# Shaping a minibinder against a GYD domain-containing protein

The starting design is a 79-residue helical minibinder, set against a GYD domain-containing protein from the Terrabacteria group. All structures and binding effects here are computed, and none is measured.

Target sequence: MPIYLMLTTLTGKGVQTLKSNPGRLREVNRDVEELGAHVLHQWASLGAYDFVNVVEAPDDLTIARVSVALGARGSAKIESLPLVEVDALLQSLEG

Starting design: SEEEYEADLESNMEYAKKQLKRIDNLEKEGKITKKDRRELVEKVLAALGPVVEEFRENNFKGYDAALKEYKALIKKYLN

Folding the sequences together gives this model.
Amino acid sequence: MPIYLMLTTLTGKGVQTLKSNPGRLREVNRDVEELGAHVLHQWASLGAYDFVNVVEAPDDLTIARVSVALGARGSAKIESLPLVEVDALLQSLEG
Amino acid sequence: SEEEYEADLESNMEYAKKQLKRIDNLEKEGKITKKDRRELVEKVLAALGPVVEEFRENNFKGYDAALKEYKALIKKYLN
Repeated sequence: MPIYLMLTTLTGKGVQTLKSNPGRLREVNRDVEELGAHVLHQWASLGAYDFVNVVEAPDDLTIARVSVALGARGSAKIESLPLVEVDALLQSLEG
Repeated sequence: SEEEYEADLESNMEYAKKQLKRIDNLEKEGKITKKDRRELVEKVLAALGPVVEEFRENNFKGYDAALKEYKALIKKYLN
């Protein structure tokens, strides 16, 4: 199943929501699962992004639906990167 | 404050444009259908609407410009 890197930047509203209701993150993770994506790994990050998630999903449509649904709340901006195993890439270049 | 709302609007507009471009590219690449594209585009634009409406509700002076840009996005992506 395809793997994606999801990079999250919280808006000012998102920071306030997380501070006042830390359990909101668990609700968000549940919403992601209901849309058909599975969070394999999740970290809070230091620097340009606030959260980093490694996510398993059947296709790009599922990831697009997750990204739009989460962004629609005004709390987060999502960048999504499809990931390819390095060995798979090297095999495709070698023929 | 009005300055915070203006920054929030600008950020939301930039993000919405980025999402809409990505959604269009997914359809052009054959990864989603025209129906899927329309559904996602509508959701992105519906989320942006309340941000623009806050300017009208608070009588902020940037409302006319914000509304014009919002309508332009609707025309471009939902024509």

The binder's first helix runs along a target strand, with Ser11 and Tyr15 meeting the target's Lys77 and Ile78. The end of that helix, the following loop and the second helix cover a target helix from Asp60 to Ala72. Each step alters the working design, the best one so far.

## 1. Tyr15Phe/Glu39Arg

The binder's Tyr15 rests on target Lys77 and hydrogen-bonds to the Ile78 backbone, while its Glu39 forms a salt bridge with target Arg65. What word describes the predicted effect of Tyr15Phe/Glu39Arg on binding?

Result: Decline, and a large one. No reliable bound arrangement emerges. Phenylalanine lacks the hydrogen-bonding hydroxyl, and arginine puts like charges together, so either could be responsible.

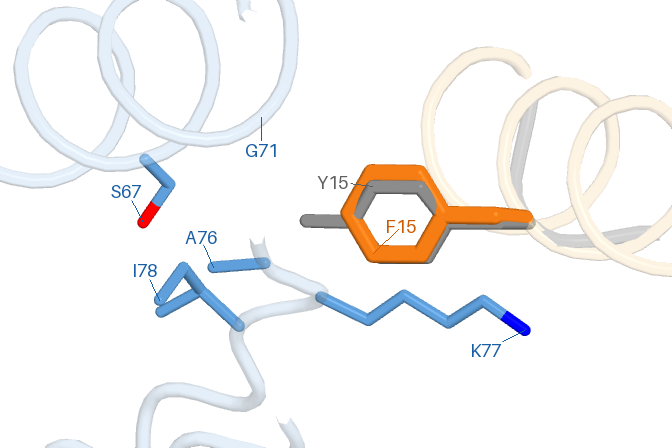
Tyr15Phe laid onto the earlier pose near Lys77 and Ile78, with the old side chain gray, the new one orange and target residues blue. Throughout, dashed lines are the polar contacts of just the one model drawn; some don't hold up in repeat predictions, and the text doesn't count them.

## 2. Arg22Trp

Arg22, in the binder's first helix, only grazes target Ile63 and Ser80. With tryptophan here, would the binder be expected to hold on more firmly?

Result: Yes, far more firmly. Trp22 lies against target Ile63, Ala64, Ser67 and Ser80. Its broad ring probably covers this uncharged patch between helix and strand better than a flexible, charged chain can. Arg22Trp joins the working design.

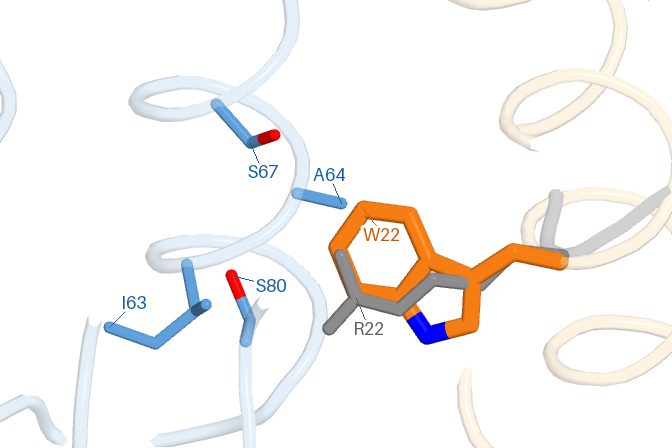
Arg22Trp beside target Ile63, Ala64, Ser67 and Ser80.

## 3. Tyr15Gln

The binder's Tyr15 contacts target Lys77 and the Ile78 backbone. Is predicted binding diminished by Tyr15Gln?

Result: Yes, greatly. Gln15 still meets Lys77, but the backbone hydrogen bond disappears, as does binder Lys31's contact with target Asp60. Glutamine can form hydrogen bonds, yet apparently lacks the reach and rigidity needed here.

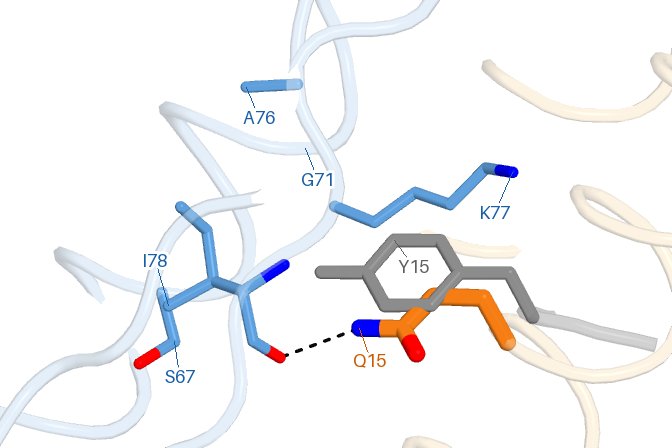
Tyr15Gln near target Lys77 and Ile78.

## 4. Leu26Lys/Asp36Ser

The binder's Leu26 leans on target Asp60. Its Asp36, in the second helix, touches target Leu61 and pairs with Arg65. True or false: Leu26Lys/Asp36Ser would boost predicted affinity.

Result: False; it falls sharply, and the binder cannot be placed with confidence. Serine gives up the salt bridge, and lysine may disturb nonpolar packing despite the nearby acid. Their effects cannot be separated.

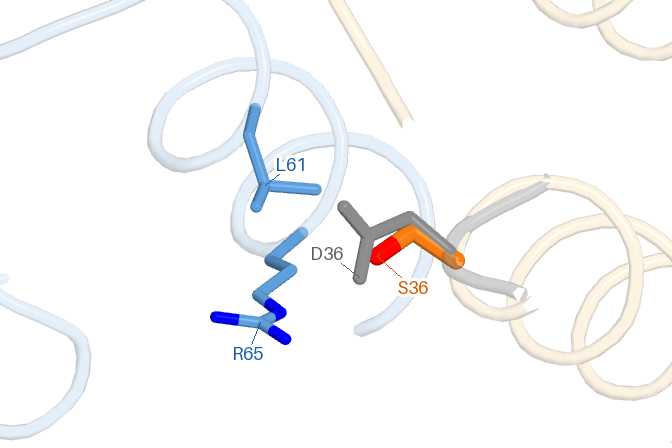
Asp36Ser laid onto the earlier pose, beside target Leu61 and Arg65.

## 5. Trp22Val

The binder's Trp22 covers target Ile63, Ala64, Ser67 and Ser80. Does Trp22Val improve modelled binding?

Result: No, it is a large regression. Val22 makes no lasting target contact, and binder Lys31 loses touch with target Asp60. Taken with arginine's showing, this suggests the site needs both reach and a broad nonpolar face.

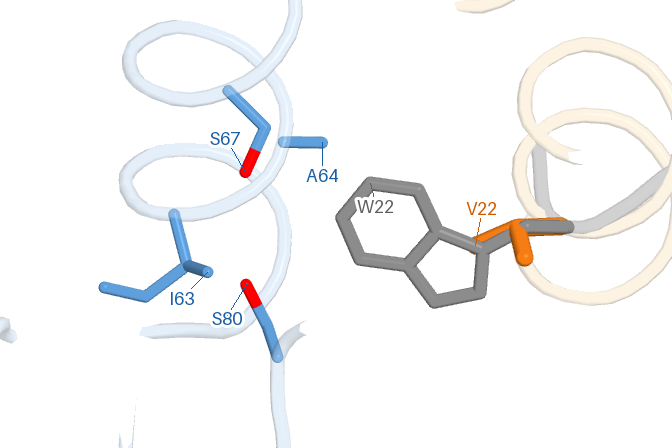
Trp22Val with target Ile63, Ala64, Ser67 and Ser80.

## 6. Ile23Asn/Leu40Trp

Ile23, in the binder's first helix, brushes target Val68. Leu40, in the second, nestles against target Ala64, Arg65 and Val68. Is Ile23Asn/Leu40Trp predicted to be enhancing, neutral or detrimental?

Result: Strongly detrimental, with no dependable pose. Tryptophan may crowd the target helix, while asparagine brings a polar group into nonpolar surroundings. Neither is tested alone.

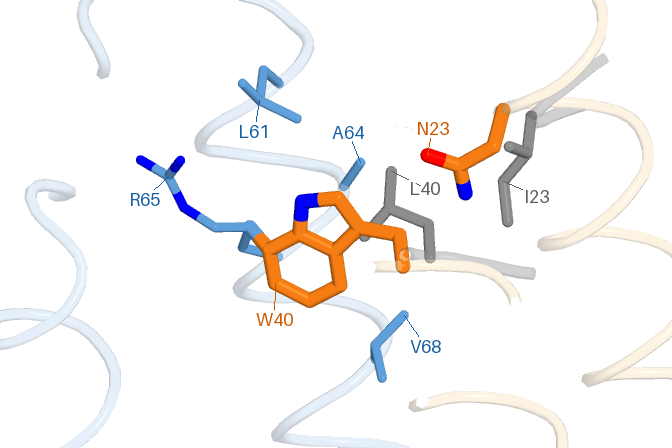
Leu40Trp and Ile23Asn near target Ala64, Arg65 and Val68.

## 7. Ile23Leu/Asp64Glu

The binder's Ile23 lightly touches target Val68, and the binder's own Asp64, in its third helix, has no regular target contact. What word describes the predicted effect of Ile23Leu/Asp64Glu?

Result: Improvement. Leu23 grazes target Ala64 and Val68, while Glu64 stays clear. Elsewhere, binder Asp8 gains a hydrogen bond to the target's Gly12 backbone, and binder Tyr15 now also rests on Ile78. Both new residues favor helices and may help the binder settle, but neither can be credited alone. Both are carried forward.

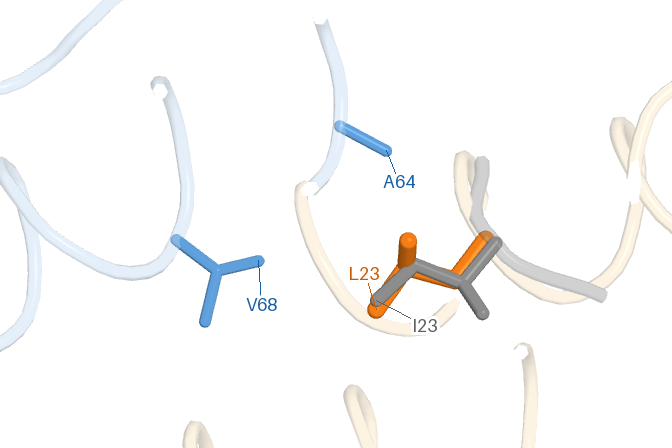
Ile23Leu beside target Ala64 and Val68.

## 8. Leu40Asn

The binder's Leu40 sits against target Ala64, Arg65 and Val68. With asparagine instead, would the modelled grip be firmer?

Result: No, far less firm, and the binder's position becomes uncertain. Asparagine branches like leucine but is polar, which probably suits it poorly to the methyl groups of Ala64 and Val68.

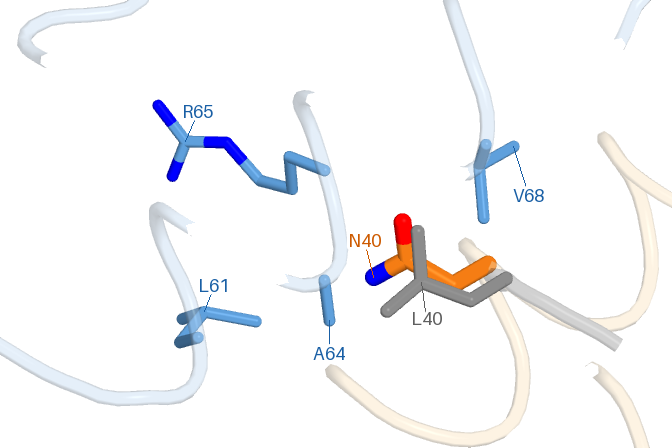
Leu40Asn near target Ala64, Arg65 and Val68.

## 9. Tyr15Leu/Val44Tyr

The binder's Tyr15 lies on target Lys77 and Ile78 and bonds to the latter's backbone. Its Val44, in the second helix, meets target Val68. Does Tyr15Leu/Val44Tyr diminish predicted binding?

Result: Yes, severely. Tyr44 reaches target Gly71 as well as Val68, but Leu15 keeps only Lys77, and binder Ser11 loses its hydrogen bond to that lysine. The loss at Ile78 echoes step 3, though the bulk of Tyr44 may also contribute.

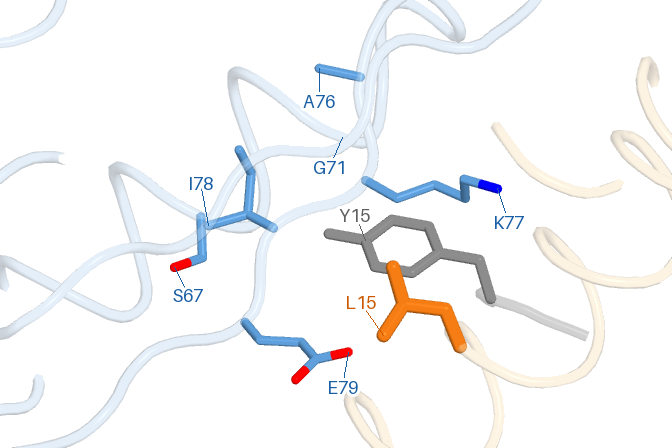
Tyr15Leu near target Lys77 and Ile78.

## 10. Leu23Tyr/Leu40Met

The binder's Leu23 skims target Ala64 and Val68, and its Leu40 presses on both and on Arg65. True or false: Leu23Tyr/Leu40Met would raise computed affinity.

Result: False; it drops steeply, leaving no trustworthy pose. Tyrosine may be too large for this spot, or flexible methionine may fit less snugly than leucine.

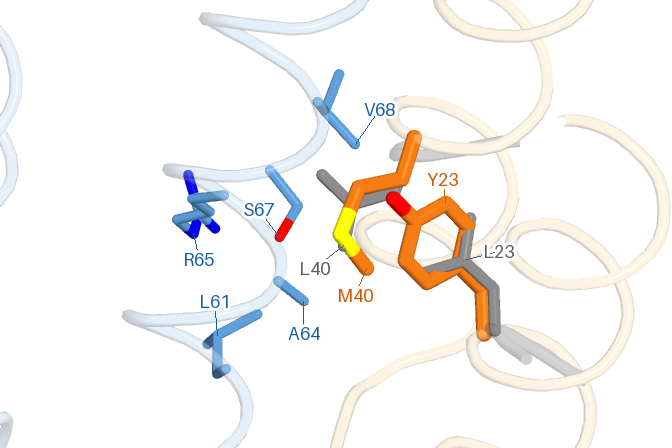
Leu40Met and Leu23Tyr beside target Ala64, Arg65 and Val68.

## 11. Lys31Met/Leu40Met

Lys31, in the binder's loop, lies against target Asp60, while Leu40 contacts target Ala64, Arg65 and Val68. Is Lys31Met/Leu40Met a predicted improvement?

Result: No, a major regression, with the binder's placement unresolved. Leu40Met is shared with step 10, which makes it a suspect, but removing a positive charge beside Asp60 could also hurt.

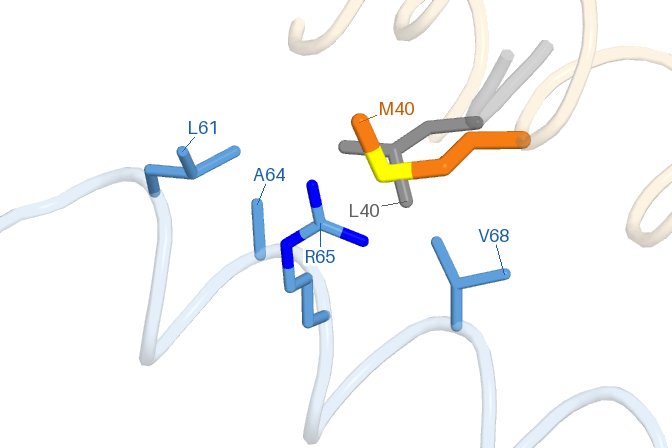
Leu40Met near target Leu61, Ala64, Arg65 and Val68.

## 12. Leu40Ala

The binder's Leu40 fills the space beside target Ala64, Arg65 and Val68. Classify the expected effect of Leu40Ala on affinity: enhancing, neutral or detrimental?

Result: Highly detrimental, and no convincing complex forms in the model. Alanine is nonpolar and favors helices, but probably leaves a gap. Together with step 8, this suggests that leucine's size and nonpolar character both matter.

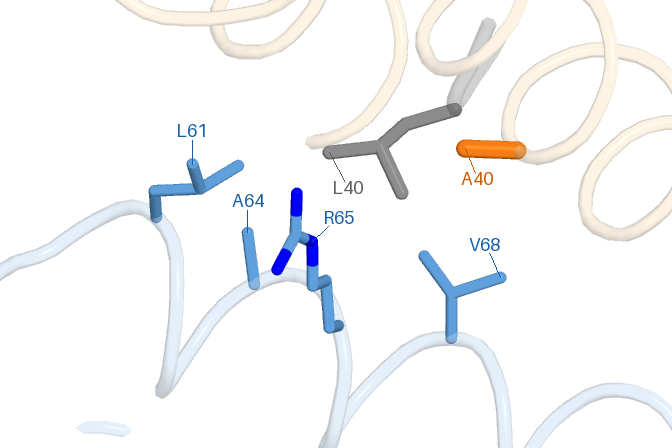
Leu40Ala facing target Ala64, Arg65 and Val68.

## 13. Lys31Tyr

The binder's loop residue Lys31 touches target Asp60. What word describes the predicted effect of Lys31Tyr?

Result: Decline, by a wide margin. Tyr31 still touches Asp60, so the contacts alone do not explain it. A plausible cause is the loss of charge attraction to the aspartate.

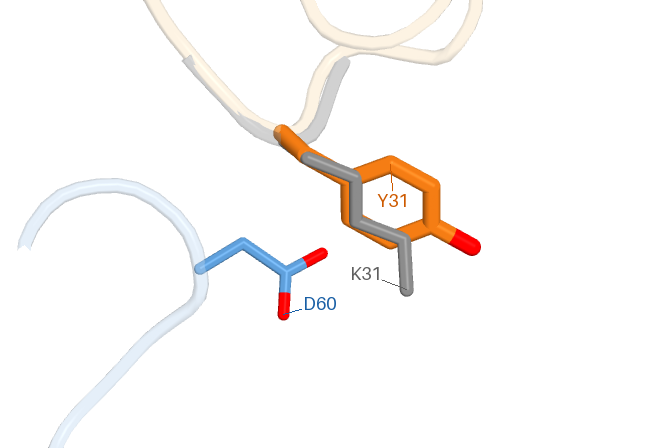
Lys31Tyr beside target Asp60.

## 14. Gln19Arg

Gln19, in the binder's first helix, makes glancing contact with target Ser67 and Val68. Would arginine be expected to give a firmer hold?

Result: No, a weaker one. Arg19 brushes target Ser67 and Ile78, and binder Lys43 sits closer to Val68. However, the Asp8 bond to target Gly12 and Tyr15's packing on Ile78 are lost. The longer chain may nudge the first helix out of place.

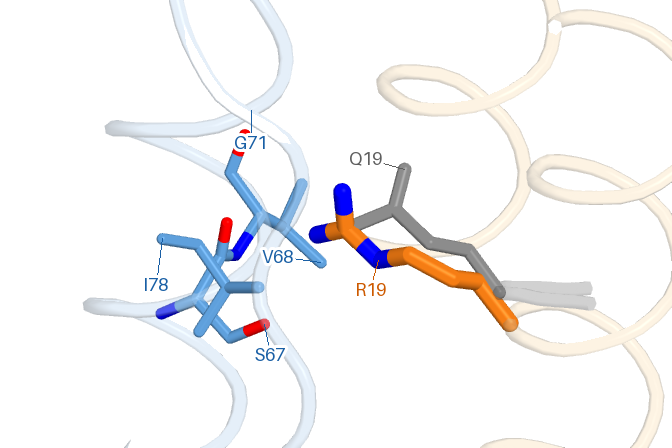
Gln19Arg among target Ser67, Val68 and Ile78.

## 15. Asn12Ser/Lys31Asn

Asn12, in the binder's first helix, grazes target Thr11 and Lys77, and Lys31 rests on target Asp60. Is modelled binding diminished by Asn12Ser/Lys31Asn?

Result: Yes, diminished. Asn31 touches and hydrogen-bonds to Asp60, but Ser12 has no stable target contact. The same shifts at binder Lys43, Asp8 and Tyr15 appear as in step 14. Lost charge at position 31 or lost reach at position 12 could be the cause.

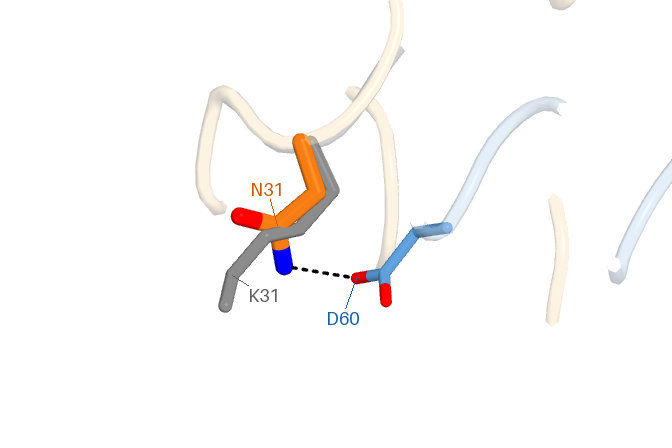
Lys31Asn beside target Asp60.

## 16. Asn12Gln/Lys43Ile

The binder's Asn12 just reaches target Thr11 and Lys77, and its Lys43, in the second helix, only skims target Val68. True or false: Asn12Gln/Lys43Ile would boost predicted affinity.

Result: True, it goes up. Gln12 settles against target Thr11, and Ile43 against Val68. Glutamine's extra length and isoleucine's nonpolar surface may each help, though their shares are unknown. Both enter the working design.

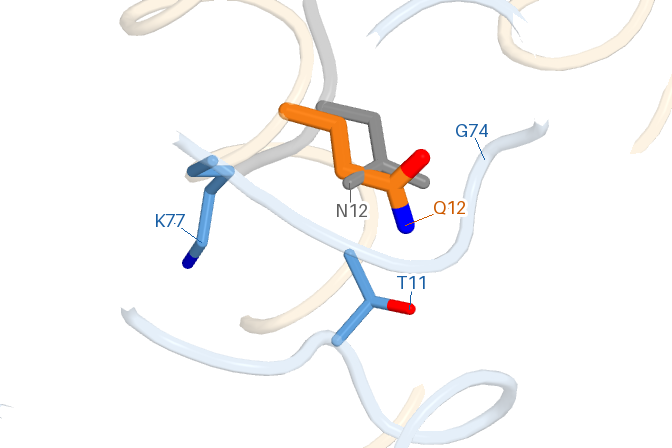
Asn12Gln near target Thr11, Gly74 and Lys77.

## What this target wants from a binder

The best design carries Asn12Gln, Arg22Trp, Ile23Leu, Lys43Ile and Asp64Glu. It is predicted to bind far better than the start, with a confidently modelled interface.

Final design: SEEEYEADLESQMEYAKKQLKWLDNLEKEGKITKKDRRELVEIVLAALGPVVEEFRENNFKGYEAALKEYKALIKKYLN

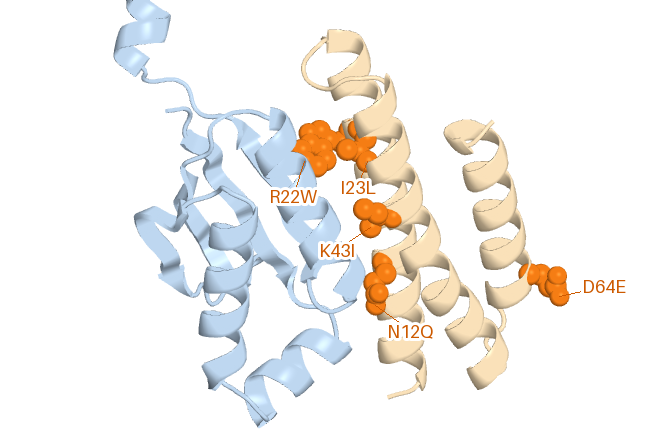
The final complex, with the target pale blue, the binder pale orange and side chains that differ from the start as orange spheres.

The predictions favor a nonpolar center over the target helix. The clearest evidence is for the binder's Trp22, a broad ring across target Ile63, Ala64, Ser67 and Ser80, and its Leu40, a medium-sized nonpolar chain against Ala64, Arg65 and Val68. Binder Leu23, Ile43 and Val44 add aliphatic surface around Val68, although none is tested alone.

Around that center, the predictions favor matched polar groups. The binder's Tyr15 offers a ring to target Lys77 and Ile78 and a hydrogen bond to the strand's backbone, while its Lys31 supplies a positive charge to target Asp60. With less direct support, binder Asp36 pairs with Arg65, and Asp8, Ser11 and Gln12 meet target Gly12, Lys77 and Thr11 respectively.

The computed outcomes argue against shrinking binder position 22, making position 40 small or polar, replacing Tyr15, removing the charge at position 31 or putting arginine at position 19. Large rings at positions 23, 40 and 44 also merit caution, though each appears only alongside another change.